# Substitutions in a minibinder against FlgN

The target was the flagellar protein FlgN.

Target sequence: MSQRAQLLRVVEQDVHDDLAGFAHLLGCMSRLQASLMARDCDAIAAANEQISALMDTAGARARRRSRVLEVFHLGTDSRAMESLIGLYPPQRQAPLARAWHTLISSVERCRDLNERNGKLLAMHSEIFQQLAKPDCAQVYSPTF

Starting binder sequence: MSRRKKSKKEREEELKEMKRQLKEAQEFARELKAQLKSEKNPKRKAFIKAMIRTNKVMVEYFKQRIRVQLIFDFVLLYLDD

The two are predicted to dock like this:
């Protein structure tokens, strides 16, 4: 197998690994949202650690894809991936394009949830900081 | 099912706001530590310590949120140099 064919196989496998990884990540981010609503700091920290691990592997695969795109002189923008797919055998092009578009949608869903979770935490942080001021009543926990 | 790629300006504004929120949480951490040093009431000290622990979780999440955003943009090929 040529070096070029090997690189194409690596990127194809990375797309499928990303599909699984981002599906996992969406689940972790949904649990993080529930933990934020429950104000459960231990659950938030645990979900954040799981997200960190998934992001390590996703980042590594993205860096590898970027290197392969450079080897093929295709640049590193969104059109570069379309050009790379055109280098695959014809029978692999459509399945890989569908997988790639599914992956893009999955990453955007994770990105949207990350934004929503971040806004929830920012709101809680603001309230938390106000309750910590010396002249504020202690209504930080609703337990009697 | 149209998913629009965010513009560079939109991504930059989002990142700027995330950094501002992290900075505010970090400044609050320093304020709480200063309050703890000057506090003499044992019940008040315990409360401040609990707040420092809670704020540390928030700071770590704000840091992770920025990292996650940058990696997502990189996966989507937004941040290639």
């Amino acid at each position: 197998m040529s070096q070029r064919a090997q690189l194409l196989r690596v990127v194809e496998q990375d797309v499928h690994d990303d599909l699984a990884g981002f599906a996992h990540l969406l689940g972790c981010m949904s649990r993080l949202q529930a933990s934020l609503m429950a104000r459960d700091c231990d659950a938030i920290a645990a979900a954040n650690e799981q997200i960190s691990a998934l992001m390590d592997t996703a980042g590594a695969r993205a860096r590898r894809r970027s290197r392969v795109l450079e080897v093929f002189h295709l640049g590193t923008d969104s059109r570069a991936m379309e050009s790379l797919i055109g280098l695959y055998p014809p029978q692999r092009q459509a399945p890989l394009a569908r997988a790639w578009h599914t992956l893009i949608s999955s990453v955007e869903r994770c990105r949207d949830l990350n934004e929503r979770n971040g806004k929830l935490l920012a709101m809680h942080s603001e309230i938390f900081q106000q309750l910590a001021k010396p002249d504020c009543a202690q209504v930080y926990s609703p337990t009697f | 099912m149209s998913r629009r790629k965010k513009s560079k300006k939109e991504r930059e504004e989002e990142l700027k706001e995330m950094k501002r929120q992290l900075k505010e949480a970090q400044e609050f951490a320093r304020e709480l530590k200063a309050q703890l040093k000057s506090e003499k009431n044992p019940k008040r000290k315990a409360f401040i310590k609990a707040m420092i622990r809670t704020n540390k979780v928030m700071v770590e999440y704000f840091k992770q949120r920025i990292r996650v955003q940058l990696i997502f943009d990189f996966v989507l090929l937004y941040l290639d140099d």

All structures and effects described here were predicted by computation, with interfaces judged by a score, and none was measured experimentally.

## 1. Phe47→Ala, Phe74→Val

The starting design served as the first baseline. In its second helix, Phe47 rested on the target's Tyr140, and Phe74 lay against the target's Ala62, Arg63 and Ser66.

The variant was comparable by the score and was set aside. Ala47 had no lasting contact and Val74 reached only Ala62, suggesting that neither ring was essential.

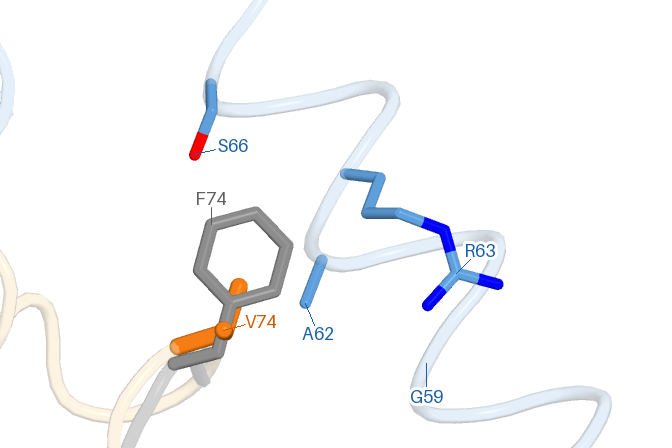
Phe74→Val near the target's Ala62, Arg63 and Ser66, with the old side chain gray, the new one orange and target residues blue. The close-ups each come from a single predicted structure, whose polar contacts are dashed; the text counts only contacts that most of the models share.

## 2. Arg3→Lys, Lys6→Met, Met58→Leu

In the binder's N-terminal loop, Arg3 and Lys6 formed salt bridges with the target's Asp112 and Glu115, respectively. Met58, in the second helix, touched the target's Ser125 and Phe128.

The score was essentially unchanged, so the baseline stood. Lys3 preserved its salt bridge, while uncharged Met6 lay against the target's Arg111. Leu58 kept both partners and added Leu121, a plausible exchange of similar hydrophobic side chains.

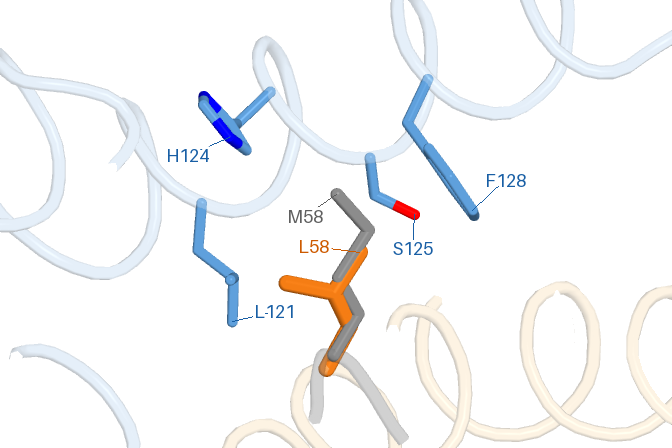
Met58→Leu beside the target's Leu121, His124, Ser125 and Phe128.

## 3. Glu24→Ser, Phe47→Pro, Val68→Thr

Glu24, in the binder's first helix, grazed the target's Gln129. Phe47 contacted the target's Tyr140, and Val68 sat against its Met55 and Asn114.

This variant was superior by the score and became the baseline. Ser24 hydrogen-bonded to Gln129, Pro47 made no stable contact, and Thr68 retained Met55. The binder's Arg20 also gained a salt bridge with the target's Glu126. The new polar pairings may have helped, but no substitution was tested alone.

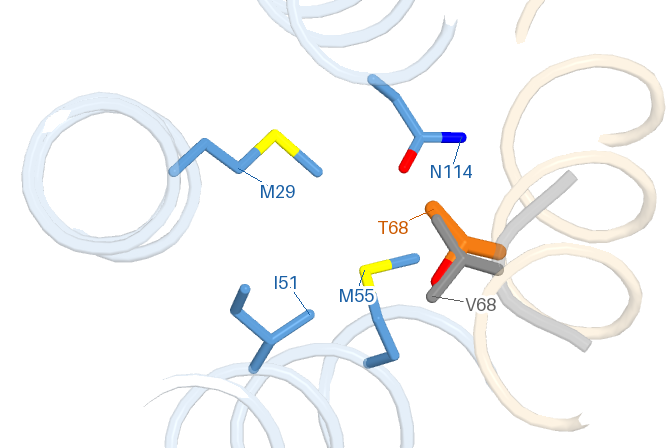
Val68→Thr among the target's Met29, Ile51, Met55 and Asn114.

## 4. Lys6→Arg, Arg65→Gln

The binder's Lys6 paired with the target's Glu115, close to the positively charged Arg111. Arg65, in the second helix, lay over the target's Gly118.

By the score the pair proved superior, and both were carried forward. Arg6 bridged to the target's Asp112 as well as Glu115, and Gln65 formed backbone-involving hydrogen bonds with the target's Asn114. Arginine's broad charged head can span neighboring carboxylates, and glutamine can both donate and accept hydrogen bonds, so either could have contributed.

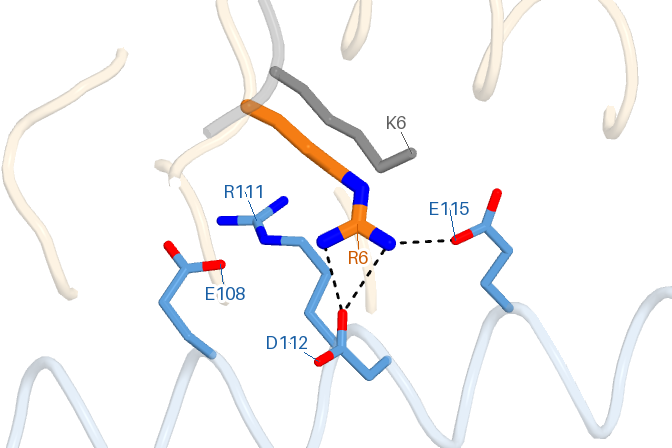
Lys6→Arg near the target's Glu108, Arg111, Asp112 and Glu115.

## 5. Arg3→Leu, Val75→Arg

Arg3 now only brushed the target's Asp112. Val75, late in the second helix, touched the target's Phe22 and made a backbone hydrogen bond with its Arg65.

The result was far inferior by the score. Leu3 stayed peripheral, while Arg75 lost both contacts and merely skimmed the target's Thr76. A long cation probably fitted poorly beside an aromatic ring and another arginine.

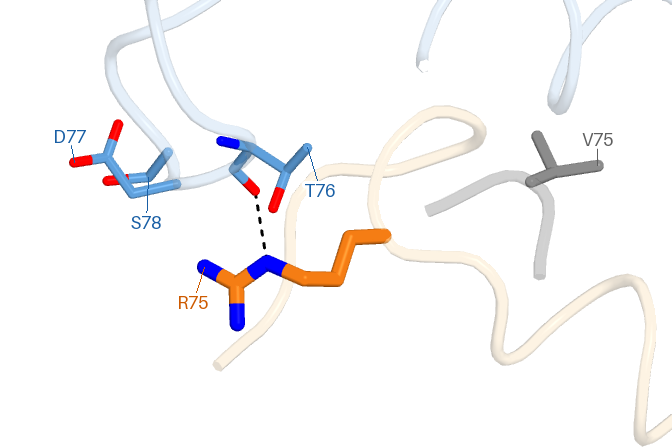
Val75→Arg near the target's Thr76, Asp77 and Ser78, with the old binder laid onto the new pose.

## 6. Asn55→Met, Tyr61→Asn

Midway along the second helix, Asn55 had marginal contact with the target's Phe128. Tyr61 spread across the target's Leu32, Asn117, Gly118 and Leu121, hydrogen-bonding to the Gly118 backbone.

The variant scored level with the baseline and was not kept. Met55 settled against the target's Phe128 and Gln129, and Asn61 touched its Asn48 and Leu121. Either the tyrosine was dispensable or methionine made up for it.

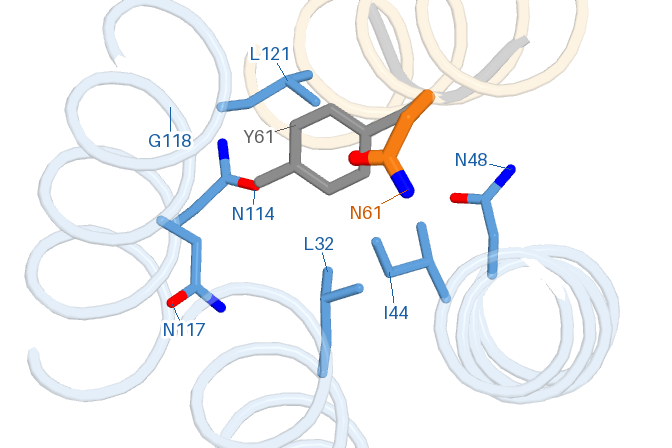
Tyr61→Asn with the target's Leu32, Asn48, Gly118 and Leu121.

## 7. Gln21→Glu, Glu60→Val

Gln21, in the first helix, touched the target's Ala122. Glu60, in the second, made a backbone hydrogen bond with the target's Asn48.

The score hardly moved, and the baseline remained. Glu21 still touched Ala122, whereas Val60 had no persistent partner. The lost hydrogen bond apparently mattered little.

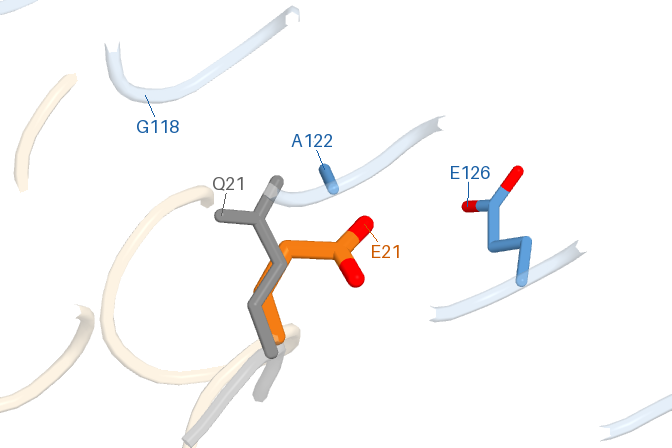
Gln21→Glu near the target's Gly118, Ala122 and Glu126.

## 8. Tyr61→Leu, Phe74→His

Tyr61 covered the target's patch of Leu32, Asn117, Gly118 and Leu121, while Phe74 leaned on the target's Ala62 and Arg63.

This combination was equivalent by the score and was not adopted. Leu61 met the target's Ile44, Asn48 and Leu121. His74 kept both partners and hydrogen-bonded to the target's Ser66. Both positions seemed to accept polar and nonpolar side chains.

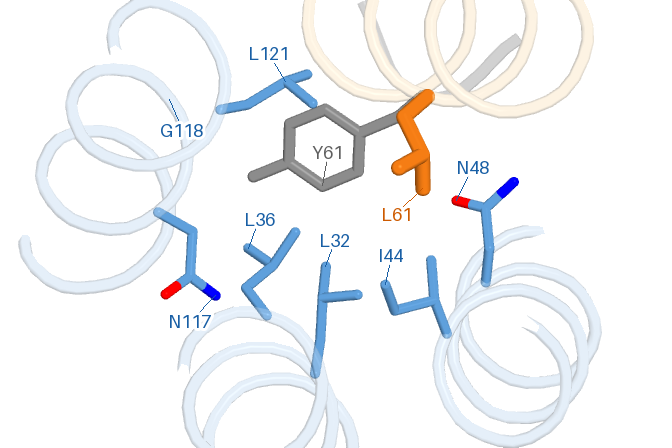
Tyr61→Leu with the target's Ile44, Asn48, Gly118 and Leu121.

## 9. Arg11→Glu, Val57→Ala, Gln64→Asn, Gln69→Arg

Arg11, in the first helix, sat near the target's like-charged Arg111. In the second helix, Val57 touched the target's Ile44, Gln64 contacted its Asn48 and hydrogen-bonded to its Ser52, and Gln69 grazed its Arg111 and Asn114.

The variant came out inferior by the score. Glu11 gained a salt bridge with Arg111, but Arg69 brought a new positive charge against that same residue. Ala57 lost Ile44, and the shorter Asn64 bonded to Asn48 without reaching Ser52. Repulsion and lost packing may have outweighed the salt bridge.

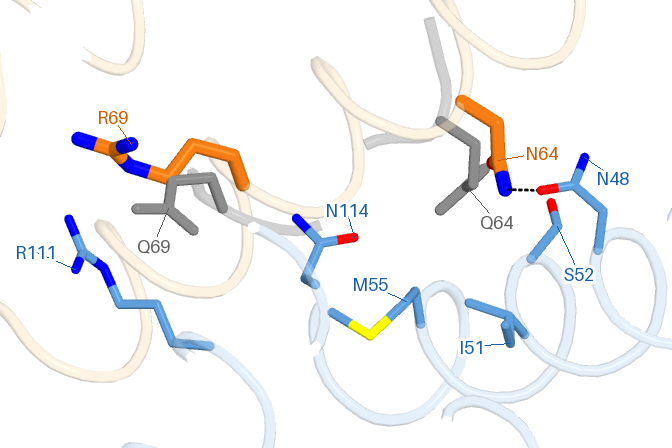
Gln64→Asn and Gln69→Arg with the target's Asn48, Ser52, Arg111 and Asn114.

## 10. Gln64→Phe, Phe72→Asn, Leu76→Phe

Gln64 engaged the target's Asn48 and Ser52. Further along the helix, Phe72 filled a largely hydrophobic pocket of the target's Phe22, Leu25, Met55, Val107, Cys110 and Arg111, and Leu76 rested on its Ile104 and Val107.

By the score this variant was greatly inferior, and the binder adopted a different pose. Phe64 lay on the target's Leu32, Leu36, Asn117 and Leu121, Asn72 hydrogen-bonded to its Asn114, and Phe76 had no settled contact. Giving up the hydrophobic anchoring probably contributed, although the rearrangement obscured individual effects.

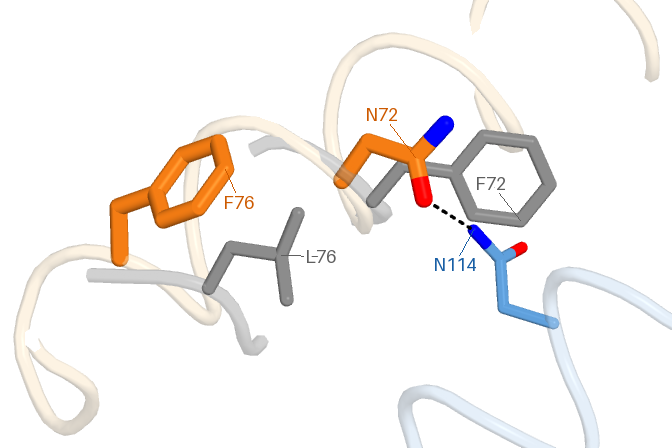
Phe72→Asn and Leu76→Phe with the target's Asn114, the old binder laid onto the new pose.

## 11. Ser24→Glu, Phe28→Met, Gln65→Arg, Asp80→Pro

In this baseline Ser24 only lightly touched the target's Gln129, while Phe28, in the same helix, covered its Phe128, Gln129 and Ala132. Gln65 hydrogen-bonded with the target's Asn114, and Asp80, in the C-terminal loop, had no regular partner.

The score placed the variant as inferior. Glu24 remained marginal, and Pro80 touched the target's Ser78. Met28 lost Phe128, and Arg65 traded the Asn114 bonds for contact with the target's Gly118. Either loss could have been responsible.

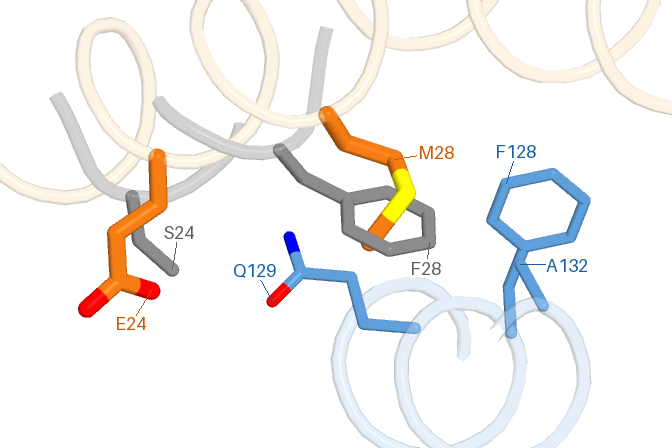
Phe28→Met and Ser24→Glu beside the target's Phe128, Gln129 and Ala132.

## 12. Phe28→Gln, Val57→Ile

The binder's Phe28 lay across the target's Phe128, Gln129 and Ala132, and Val57 touched the target's Ile44.

This pair was inferior by the score. Gln28 retained only Gln129, while Ile57 extended to the target's Cys41 and Ala45. A flexible amide was probably a poor replacement for a ring against Phe128, though the added bulk at 57 could also have mattered.

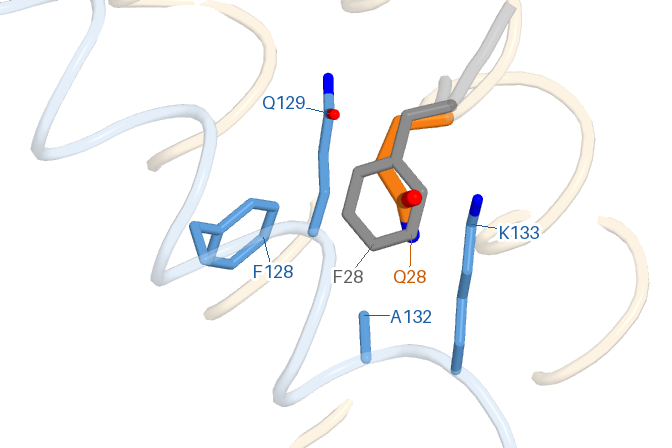
Phe28→Gln near the target's Phe128, Gln129, Ala132 and Lys133.

## 13. Gln35→Glu, Leu76→Phe, Leu77→Pro

Gln35, in the first helix, brushed the target's Pro134. Near the end of the second helix, Leu76 contacted the target's Ile104 and Val107, and Leu77 nestled among its Leu69, Thr76, Asp77, Ser78 and Trp100.

The outcome was inferior by the score, with a shifted pose. Glu35 lost contact, Phe76 moved to the target's Phe22 and Ala62, and Pro77 only grazed Thr76. Proline lacks the backbone NH that a helix needs and, with the bulkier neighbor, may have displaced this end.

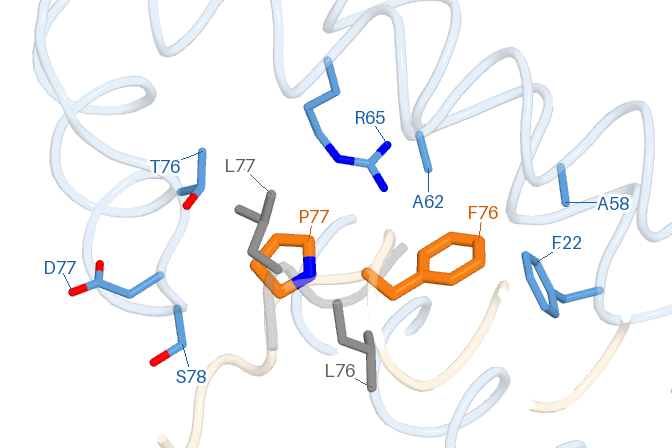
Leu76→Phe and Leu77→Pro with the target's Phe22, Ala62 and Thr76.

## 14. Phe28→Leu, Val57→Leu, Phe62→His, Arg67→Gln

Phe28 covered the target's Phe128, Gln129 and Ala132, and Val57 met its Ile44. In the second helix, Phe62 lay on the target's Leu121, Ala122 and Ser125, while Arg67 hydrogen-bonded to its Ser52 and formed a salt bridge with its Asp56.

The variant was markedly inferior by the score. Leu28 kept all three partners, but Leu57 switched to the target's Cys41, His62 held only Leu121, and Gln67 scarcely reached Asp56. The lost salt bridge and thinner packing at 62 were plausible causes.

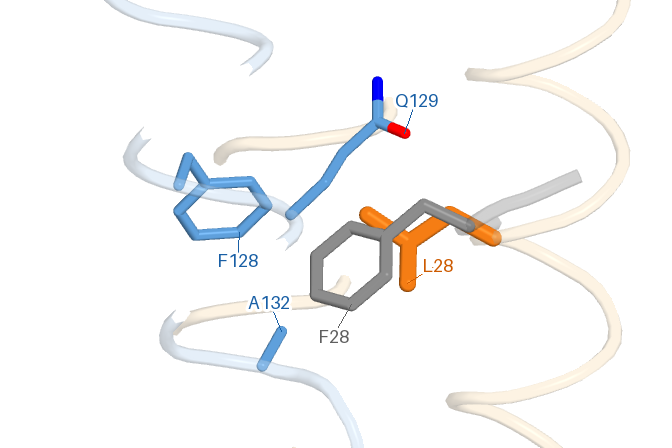
Phe28→Leu against the target's Phe128, Gln129 and Ala132.

## 15. Phe28→His, Asn55→Ser, Phe72→Ile

Phe28 contacted the target's Phe128, Gln129 and Ala132, with Asn55 at the fringe of Phe128. Phe72 occupied the target's pocket between Phe22 and Val107.

By the score the variant was on a par with the baseline, which stayed. His28 kept Phe128 and Gln129, and Ser55 also touched Phe128. Ile72 retained the target's Val107, Cys110 and Arg111. A flat ring at 28 and a smaller hydrophobic group at 72 appeared sufficient.

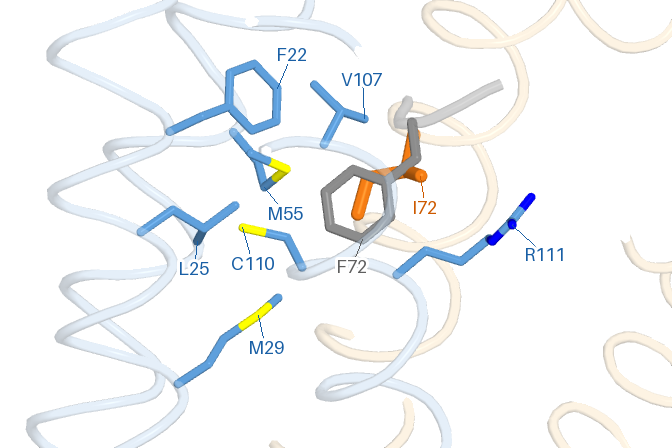
Phe72→Ile with the target's Phe22, Met55, Val107, Cys110 and Arg111.

## 16. Arg11→Lys, Phe72→Tyr, Leu76→Ile, Leu77→Ile

Arg11 lay near the target's Arg111, and Phe72 sat in the hydrophobic pocket. Leu76 touched the target's Ile104 and Val107, and Leu77 its Leu69, Trp100 and the loop from Thr76 to Ser78.

Together these were far inferior by the score. Lys11 hardly met Arg111, and Tyr72 added the target's Met29 and Asn114. Ile76 exchanged Ile104 for Arg111, while Ile77 kept just a glancing contact with Thr76. Burying a hydroxyl may have been costly, as may the two β-branched side chains, which suit helices less well than leucine.

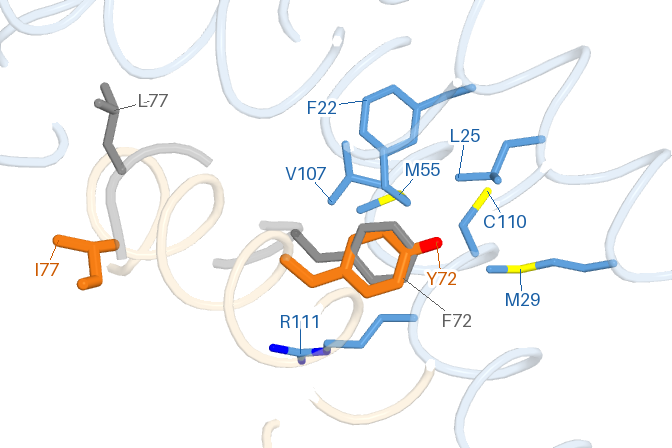
Phe72→Tyr and Leu77→Ile, with the target's Phe22, Leu25, Met29, Met55 and Val107.

## 17. Lys45→Arg, Met51→Leu, Glu60→Lys, Leu79→Ala

Lys45, in the second helix, and Leu79, in the terminal loop, lacked consistent target contacts. Met51 touched the target's Phe128 and Ala132, and Glu60 made a backbone hydrogen bond with its Asn48.

The variant was superior by the score, and all four substitutions entered the baseline. Leu51 kept both partners and added the target's Tyr140, while Ala79 met the target's Ile104. Arg45 and Lys60 had no lasting partners. Added hydrophobic packing at both ends of the interface may explain the gain, though the effects were not separated.

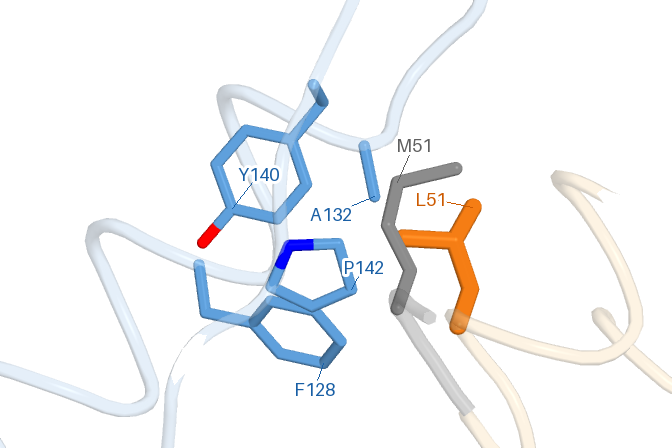
Met51→Leu with the target's Phe128, Ala132, Tyr140 and Pro142.

## 18. Glu14→Asp, Leu51→Ile, Arg67→Ala, Leu76→Tyr

Glu14, in the first helix, lay against the target's like-charged Glu115, and Leu51 touched its Phe128, Ala132 and Tyr140. Arg67 contacted the target's Met55 and paired with its Asp56, while Leu76 rested on its Ile104, Val107, Glu108 and Arg111.

This variant scored as greatly inferior. Asp14 stayed near Glu115, Ile51 lost Tyr140, Ala67 lost both partners, and Tyr76 lost Ile104. The missing salt bridge and poorer hydrophobic fit probably shared the cost.

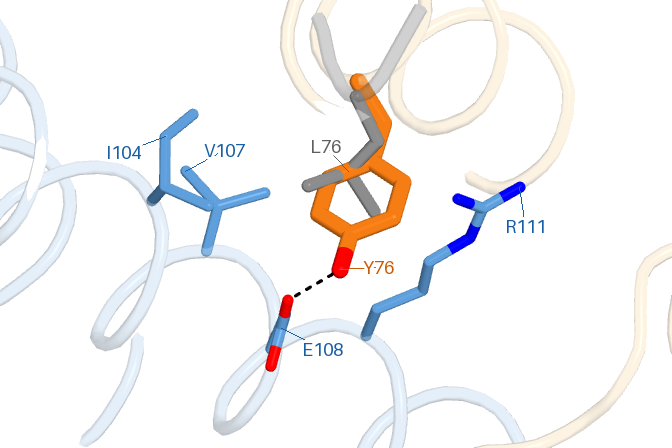
Leu76→Tyr beside the target's Ile104, Val107, Glu108 and Arg111.

## The final design and what FlgN favored

Variant 17 was the best overall, far superior to the start by the score and with a confidently predicted interface. It combined the substitutions of variants 3, 4 and 17.

Final binder sequence: MSRRKRSKKEREEELKEMKRQLKSAQEFARELKAQLKSEKNPKRRAPIKALIRTNKVMVKYFKQQIRTQLIFDFVLLYADD

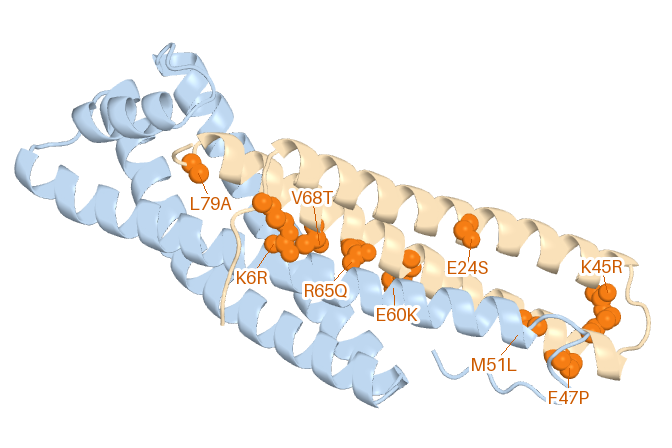
The final complex, with the target pale blue, the binder pale orange and side chains that differ from the start as orange spheres.

The predictions favored a long binder helix with hydrophobic contacts at both ends. At one end, binder position 72 suited phenylalanine or isoleucine in the target's pocket around Val107 and Cys110, supported by Val75 and by Leu76 against the target's Ile104. At the other, the target's Phe128 was best met by an aromatic ring at 28 and leucine at 51, with Met58 and Phe62 covering the target's Leu121 and Ser125.

The favored polar partners were Arg67 for the target's Asp56, Arg6 for its Asp112 and Glu115, Gln64 for its Asn48 and Ser52, Gln65 for its Asn114, and Ser24 for its Gln129. Binder positions 47, 55, 60, 61 and 74 tolerated varied side chains.

The predictions argued against a hydroxyl or amide at binder position 72, a charge at 75, another cation at 69 beside the target's Arg111, and replacing Arg67, Leu76 or Leu77. Every variant that changed Val57 was also inferior. Because substitutions always came in groups, these preferences remained inferences.